Side-chain swaps in a nanobody against a cupin domain

The target is a cupin type-2 domain-containing protein from unclassified Candidatus Tectomicrobia.

Target sequence: MSGEGRPEGGRALAVNLGEMVRFVPGGISSRTVFKDERGQAILFCLAPGEDLLEHTAAHPAAVHILEGSGTFEMEGEVHPAAPGALFHLPARLPHAVRAEPGGKGLVFLLTMFFLPK

Starting nanobody: QVQLVESGGGLVQAGGSLRLSCAASRRLSDFDVVAWFRQAPGKEREFVAKIRIKTGKTTYGDSVKGRFTISRDKGKNTVYLQMDSLKPEDTAVYYCAAFLLDTSDYSYEVLYYWGQGTQVTVSS

Here is the predicted structure of the unmutated complex.
């Protein structure tokens, strides 16, 4: 079997997301947890005070907040981003996410569901 | 393909100044952040400064606050690091780095790009 990384052909996966957390000092990291023809899951780690400014994505997504604190902005509203929060994003919905300054950062799992062609 | 090319390094006396440039091969506005890092021999890579391209907001490492200034020129696709009051401990290879959130179609990831580095040597 190949070592680390995504196996060909998509497979069952068991992983502890907490063990995958890696912060880039003063920055943001993203790590693909899985990806296949139907969708993908990406672990994002935002250092304190970092943000992903308003943007869109071509496919719908669910964002599950795992650790830390911050804010999630969509549809003109600012929502708390704290463990247990879930945000559903239709395709092309503008959104932004911010890690609280001075805190421990913000960790979330983004699961994207690819629309049919 | 994205390329970042650093220039402006060299030998300078303590107390002197240098200006580093980081020229990008694509529009600077395509990046979210451009940053400078440095690495001295036998040491870990250290954050120096960053600038958010859209807003111009800057952040500095504690060891360089008040001495270094990062700036951008979007028209020239270039980010600068003005280094004043240089000390021997600033001697290092300086790397330009940039990141963006790639949201194209089936992608949703932070992409990092690194330059090859430029040597700065500060003599006493």

Every structure and binding effect here is computed, and none is measured. Numbering runs sequentially along each chain, without an antibody scheme.

The starting design sits on the target mainly through CDR3. Its Tyr108 lies against the target's Phe44, His55, Ala57, Leu110 and Met112, hydrogen-bonding to His55 and His95. Binder Leu101 meets target Phe44, Leu52 and His55, while binder Phe99, Val110 and Tyr112 gather around target Ile28. From CDR2, Lys50 and Arg52 form salt bridges with the target's Glu50 and Asp51, respectively. This design is the first lead, and each round's swaps are made on the current lead.

Round 1. Problem: Can I order E109K without worrying about losing binding? Solution: Yes, predicted binding holds steady, and the lead is unchanged. Whether glutamate or lysine, this CDR3 residue only grazes the target's Ser30 and Phe44. Neither is charged, which may explain why reversing the charge matters so little.

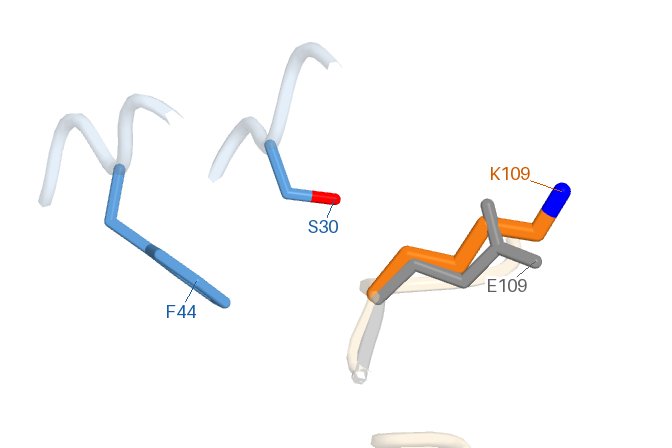
E109K beside target Ser30 and Phe44, with the old side chain gray, the new one orange and target residues blue. Only one of the repeated predictions is pictured each time, with dashes for its possible hydrogen bonds; only those that persist from model to model count as bonds in the text.

Round 2. Problem: Is it correct to say that V110I+Y112L outperforms the current lead? Solution: Incorrect; predicted performance is on par, so neither CDR3 swap is kept. Binder Ile110 retains valine's contacts with target Ile28, Ser30 and Phe44 and adds Ser29. Leu112 gives up tyrosine's contacts with target Val24 and Ile28, including a hydrogen bond. Elsewhere, binder Phe37 reaches target Pro25 and binder Arg52 pairs with target Glu50, so gains may offset losses.

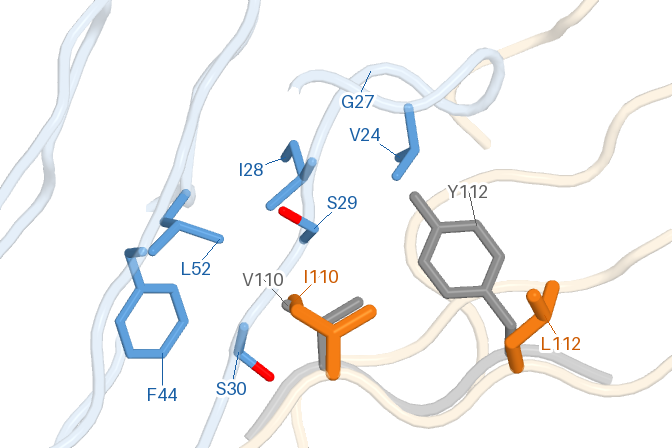
V110I+Y112L with target Val24, Ile28, Ser29, Ser30 and Phe44.

Round 3. Problem: Could you check whether Y108M gives the target a stronger partner? Solution: No, the prediction is a weaker one, and Tyr108 stays in CDR3. Methionine still touches the target's Phe44, Ala57, Leu110 and Met112, but loses the hydrogen bonds to His55 and His95. Binder Asp105 also loses its side-chain bond to target His59. Hydrophobic bulk alone seems insufficient where tyrosine offers both a ring and a hydroxyl.

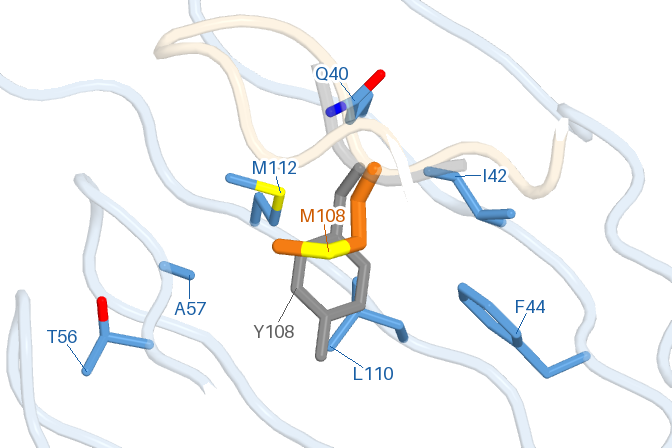
Y108M among target Ile42, Phe44, Ala57, Leu110 and Met112.

Round 4. Problem: Can I order L101F+Y106R without risking binding? Solution: Yes, binding is predicted to improve, and this CDR3 pair becomes the current lead. Phe101 meets the same target residues as leucine, Phe44, Leu52 and His55, perhaps filling the space better with its ring. Arg106 retains tyrosine's contacts with target His59 and Phe114 and its backbone bond to Gln40, but loses the bond to Lys35 and brings positive charge near Lys117. This round alone cannot assign the credit.

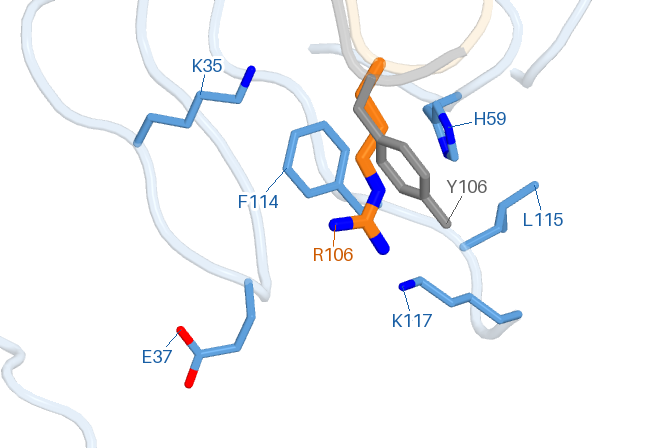
Y106R near target Lys35, His59, Phe114 and Lys117.

Round 5. Problem: Is it correct that K54R outperforms the current lead? Solution: Incorrect; the two are predicted to be level, and Lys54 stays. This CDR2 lysine has no lasting contact with the target, whereas arginine reaches the target's Leu53. The added touch apparently contributes little.

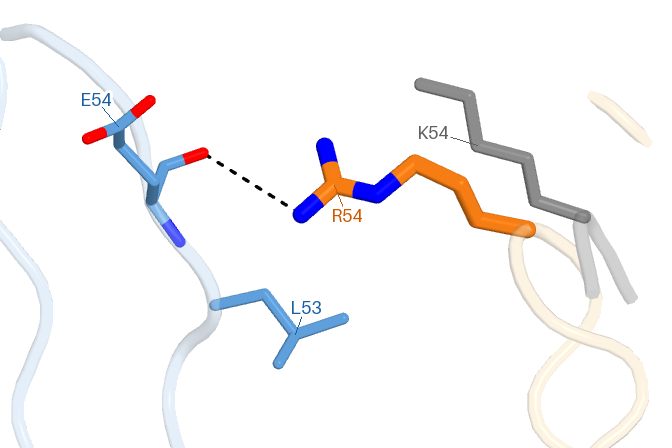
K54R beside target Leu53 and Glu54.

Round 6. Problem: Could you check whether R106L+Y108A makes a stronger partner? Solution: No, a far weaker one is predicted, and both CDR3 swaps are dropped. The variant cannot be placed reliably on the target, so its contacts are unknown. Alanine removes the ring and hydroxyl that engage target His55 and His95, a plausible cause given round 3. Leucine replacing arginine beside target His59 and Phe114 may also contribute.

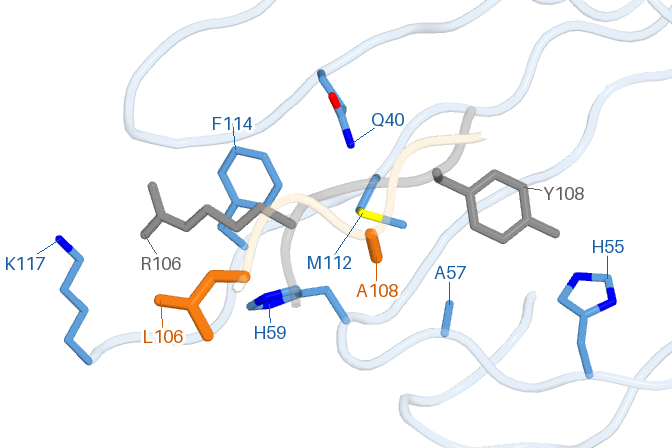
R106L+Y108A laid onto the lead's pose, with target Gln40, His55, His59, Met112 and Phe114.

Round 7. Problem: Can I order F101L+D105Y without worrying about losing binding? Solution: No, predicted binding drops, so the lead stands. In CDR3, Leu101 touches the same target residues as phenylalanine. Tyr105 bonds to target His59 through its backbone, where aspartate used its side chain, and binder Arg106 gains a bond to the backbone of target Glu37. Losing either the ring or the carboxylate could explain the decline.

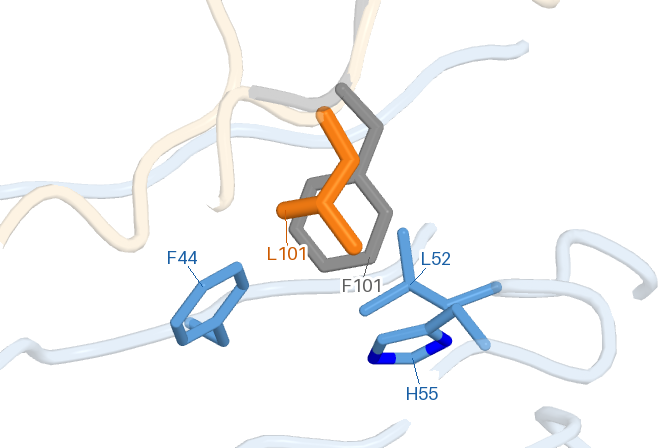
F101L against target Phe44, Leu52 and His55.

Round 8. Problem: Is it correct to say that R106G+Y112R beats the current lead? Solution: Incorrect; it is predicted to underperform badly and is set aside. No dependable arrangement of the complex emerges. Glycine removes the side chain lying against target His59 and Phe114 and may loosen CDR3, while arginine brings charge where tyrosine met the target's nonpolar Val24 and Ile28. Either could be responsible.

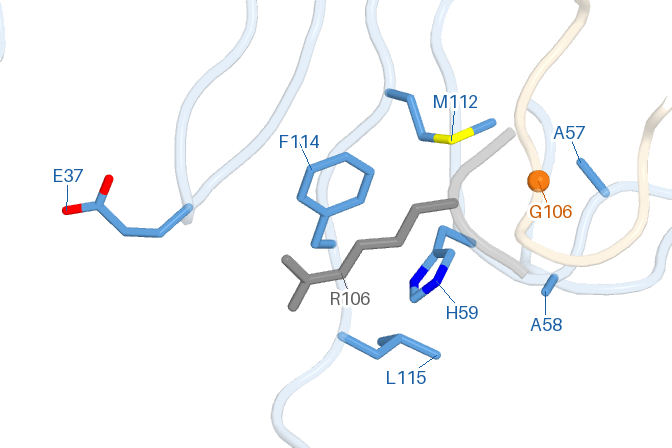
R106G laid onto the lead's pose, near target Glu37, His59 and Phe114.

Round 9. Problem: If you have time, could you check whether T103I+V110A gives the target a stronger partner? Solution: No, an equivalent one is predicted, and the lead is unchanged. In CDR3, Ile103 rests against target His55 just as threonine does. Ala110 keeps the contact with target Ile28 and the backbone bond to Ser30, while its packing moves from Ser30 to Ser29. A backbone bond needs no particular side chain, which may explain the tolerance.

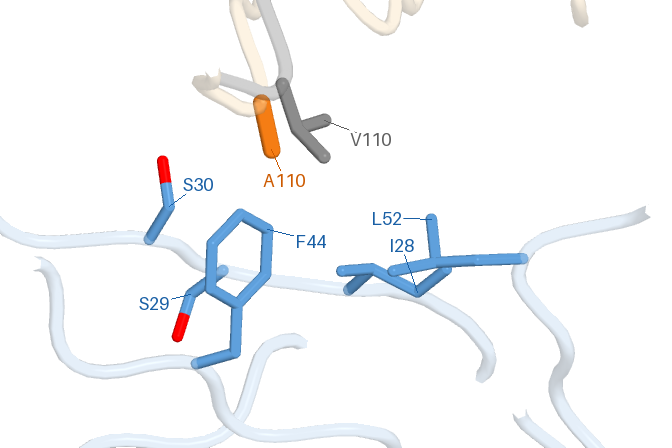
V110A near target Ile28, Ser29, Ser30 and Phe44.

Round 10. Problem: Can I order F99R+F101L without losing binding? Solution: Yes, predicted binding holds steady, though the pair is not carried forward. In the current lead, CDR3's Phe99 has no persistent target contact, whereas Arg99 lies along target Ile28 and forms a salt bridge with Glu50. Leu101 keeps target Leu52 and His55 but loses Phe44. A gain at one position may be cancelling a loss at the other.

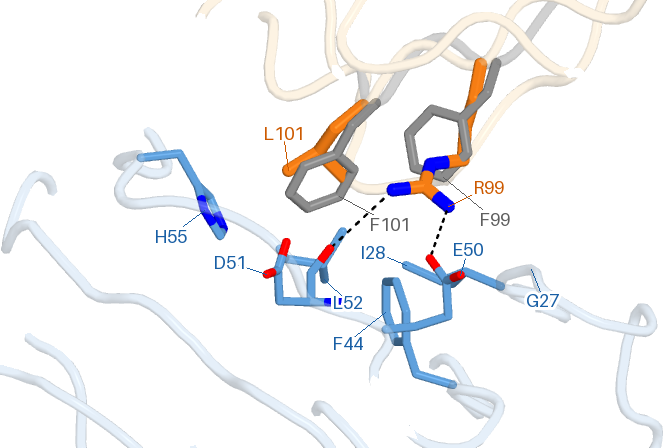
F99R+F101L with target Ile28, Phe44, Glu50, Leu52 and His55.

Round 11. Problem: Is it correct that R106Y+V110L outperforms the current lead? Solution: Incorrect; it falls far behind in the prediction, and neither CDR3 swap is kept. Tyr106 restores the backbone bond to target Lys35 and removes the positive charge near Lys117. Leu110 touches target Ile28, Ser29, Ser30 and Phe44 but loses valine's backbone bond to Ser30. Binder Phe47 also leaves target Gly26. The lost bond is a suspect, although the pair cannot show which swap is responsible.

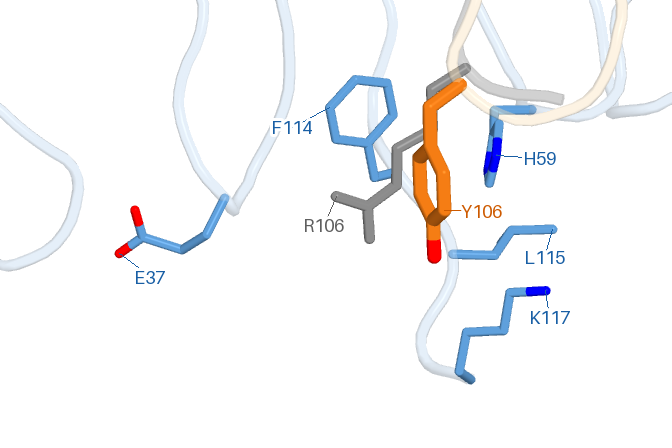
R106Y beside target His59, Phe114 and Lys117.

Round 12. Problem: Could you check whether R106Y alone makes a stronger partner? Solution: No, the prediction is an equivalent one, so Arg106 stays. Both side chains lie against target His59 and Phe114, and regaining the bond to Lys35 brings no clear benefit. This points to Phe101 for the gain in round 4 and to binder Leu110 for the loss in round 11. Since isoleucine and alanine at 110 both keep the bond to target Ser30, leucine's shape may be what disrupts it.

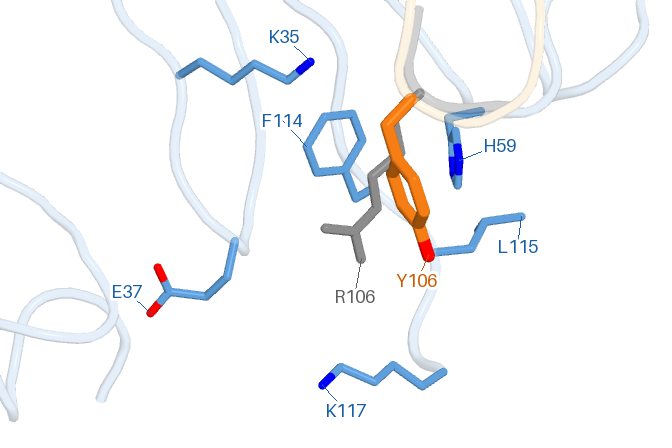
R106Y with target Lys35, His59, Phe114 and Lys117.

Round 13. Problem: Can I order Y108V+Y112K without worrying about binding? Solution: No, predicted binding drops sharply, and both CDR3 tyrosines stay. The variant's position on the target is too uncertain to read contacts from. Valine cannot supply tyrosine's hydrogen bonds to target His55 and His95, and lysine puts charge where a ring met target Val24 and Ile28. The result fits the earlier losses at 108 without isolating either swap.

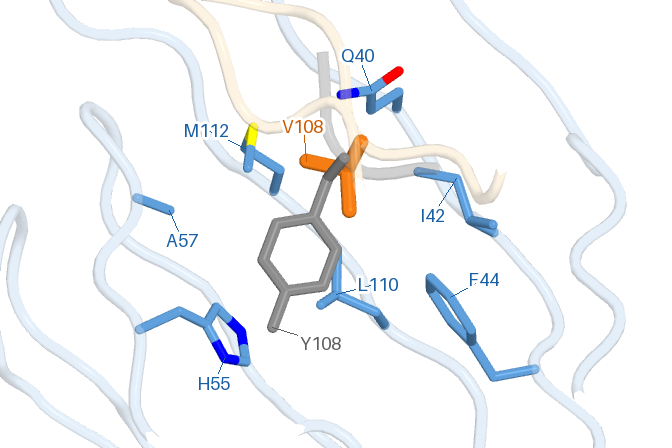
Y108V among target Ile42, Phe44, His55, Leu110 and Met112.

Round 14. Problem: Is it correct to say that K50N+R106W outperforms the current lead? Solution: Incorrect; it is predicted to do far worse and is dropped. In CDR2, Asn50 trades lysine's salt bridge with target Glu50 for hydrogen bonds to that residue and the Gly26 backbone, while binder Arg52 picks up a bridge to Glu50. In CDR3, Trp106 keeps target Phe114 but loses His59. The missing charge, the bulkier ring or both may be costly.

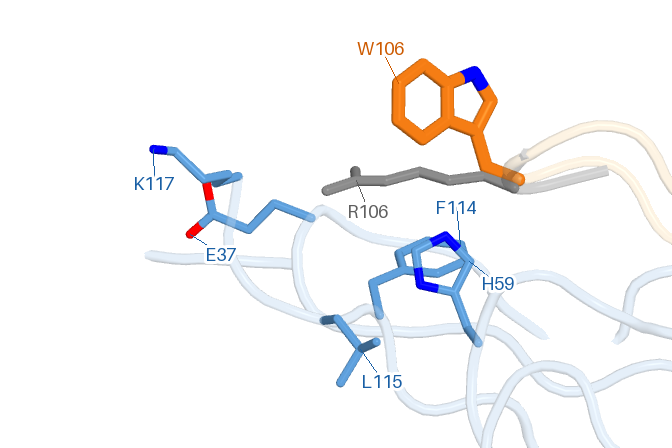
R106W near target Glu37, His59, Phe114 and Lys117.

Round 15. Problem: Could you check whether F99R alone gives the target a stronger partner? Solution: Yes, a stronger one is predicted, and it becomes the current lead. Arginine again supplies what phenylalanine lacks: its hydrocarbon stem can lie along target Ile28 while its charged tip pairs with Glu50. That seems to outweigh binder Phe47 leaving target Gly26 and binder Tyr112 leaving target Val24. The result also suggests that Leu101 masked this benefit in round 10.

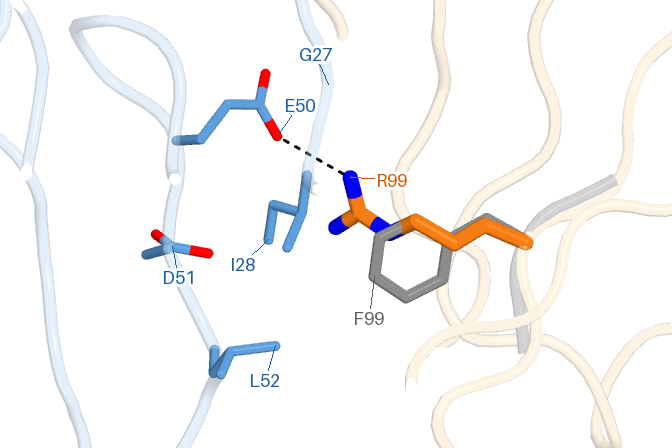
F99R beside target Ile28, Glu50 and Asp51.

Round 16. Problem: Can I order F101H without losing binding? Solution: No, a large drop is predicted, so Phe101 stays. Histidine keeps none of phenylalanine's contacts with target Phe44, Leu52 and His55, and the nanobody shifts. Binder Lys50 loses its bond to target Gly26, and binder Arg106 leaves target His59. A smaller, polar ring seems poorly suited to this largely hydrophobic patch.

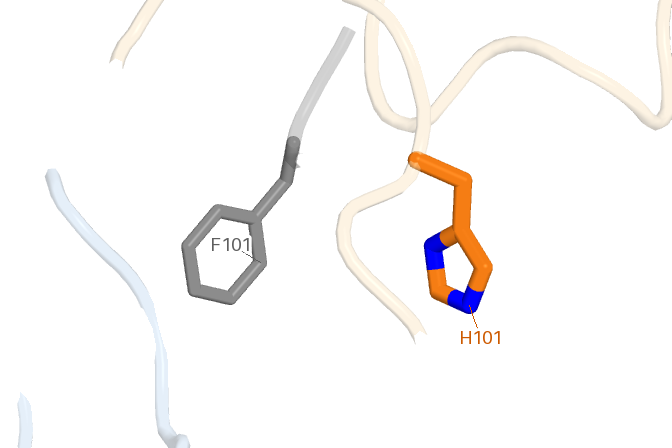
F101H with the old binder laid onto the new pose and no target residue close enough to draw.

Round 17. Problem: Is it correct that V33A+T58I outperforms the current lead? Solution: Correct; it is predicted to do better, and both swaps are kept. Neither position 33 in CDR1 nor 58 in CDR2 makes lasting target contact, before or after. Elsewhere, the binder's framework Phe37 gains target Val24 and its Phe47 gains Pro25 and Gly26, while Phe101 loses target Phe44. The effect may be an indirect change in seating, and neither swap can be credited alone.

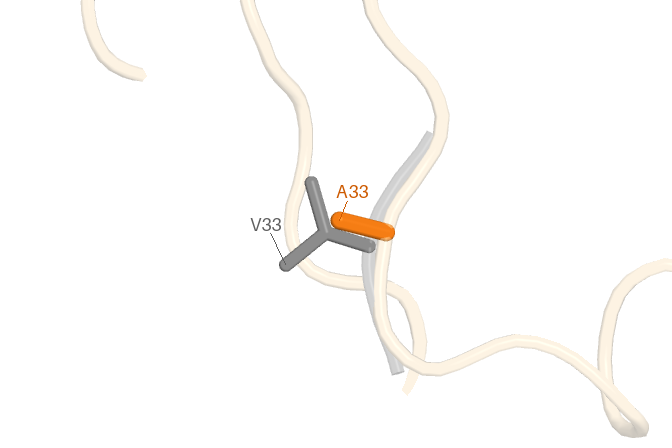
V33A, with no target residue close enough to draw.

The best design is V33A+T58I+F99R+L101F+Y106R. It is predicted to bind far better than the start, with a confidently modelled interface.

Final sequence: QVQLVESGGGLVQAGGSLRLSCAASRRLSDFDAVAWFRQAPGKEREFVAKIRIKTGKITYGDSVKGRFTISRDKGKNTVYLQMDSLKPEDTAVYYCAARLFDTSDRSYEVLYYWGQGTQVTVSS

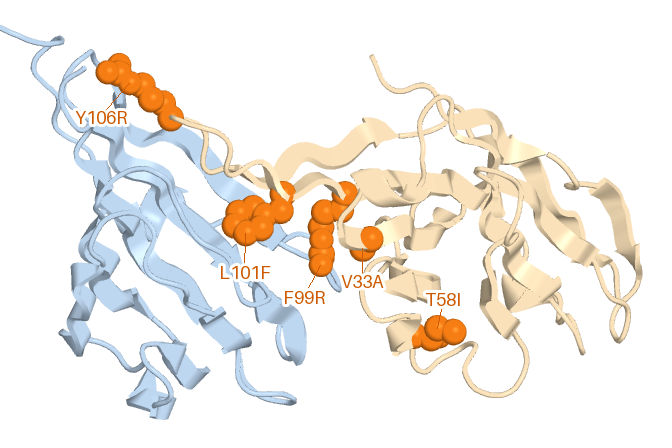
The final complex, with the target pale blue, the binder pale orange and side chains that differ from the start as orange spheres.

For this target, the predictions favor an interface carried by CDR3. Keep tyrosine at binder position 108, where it lies among the target's hydrophobic strand residues and hydrogen-bonds to His55 and His95. Use a nonpolar ring at 101, against target Leu52 and His55, and arginine at 99 to reach target Ile28 and Glu50. Position 106 accepts arginine or tyrosine against target His59 and Phe114, and position 110 favors residues that preserve the backbone bond to target Ser30. Retain Ala33 and Ile58 together.

The predictions argue against methionine at binder position 108, histidine or leucine at 101, and probably leucine at 110. Tested only within losing pairs, and so less certain, are small residues at 108, charges at 112, leucine, glycine or tryptophan at 106, and replacement of Lys50 or Asp105. The swaps tried at binder positions 54, 103 and 109 offer no clear predicted gain.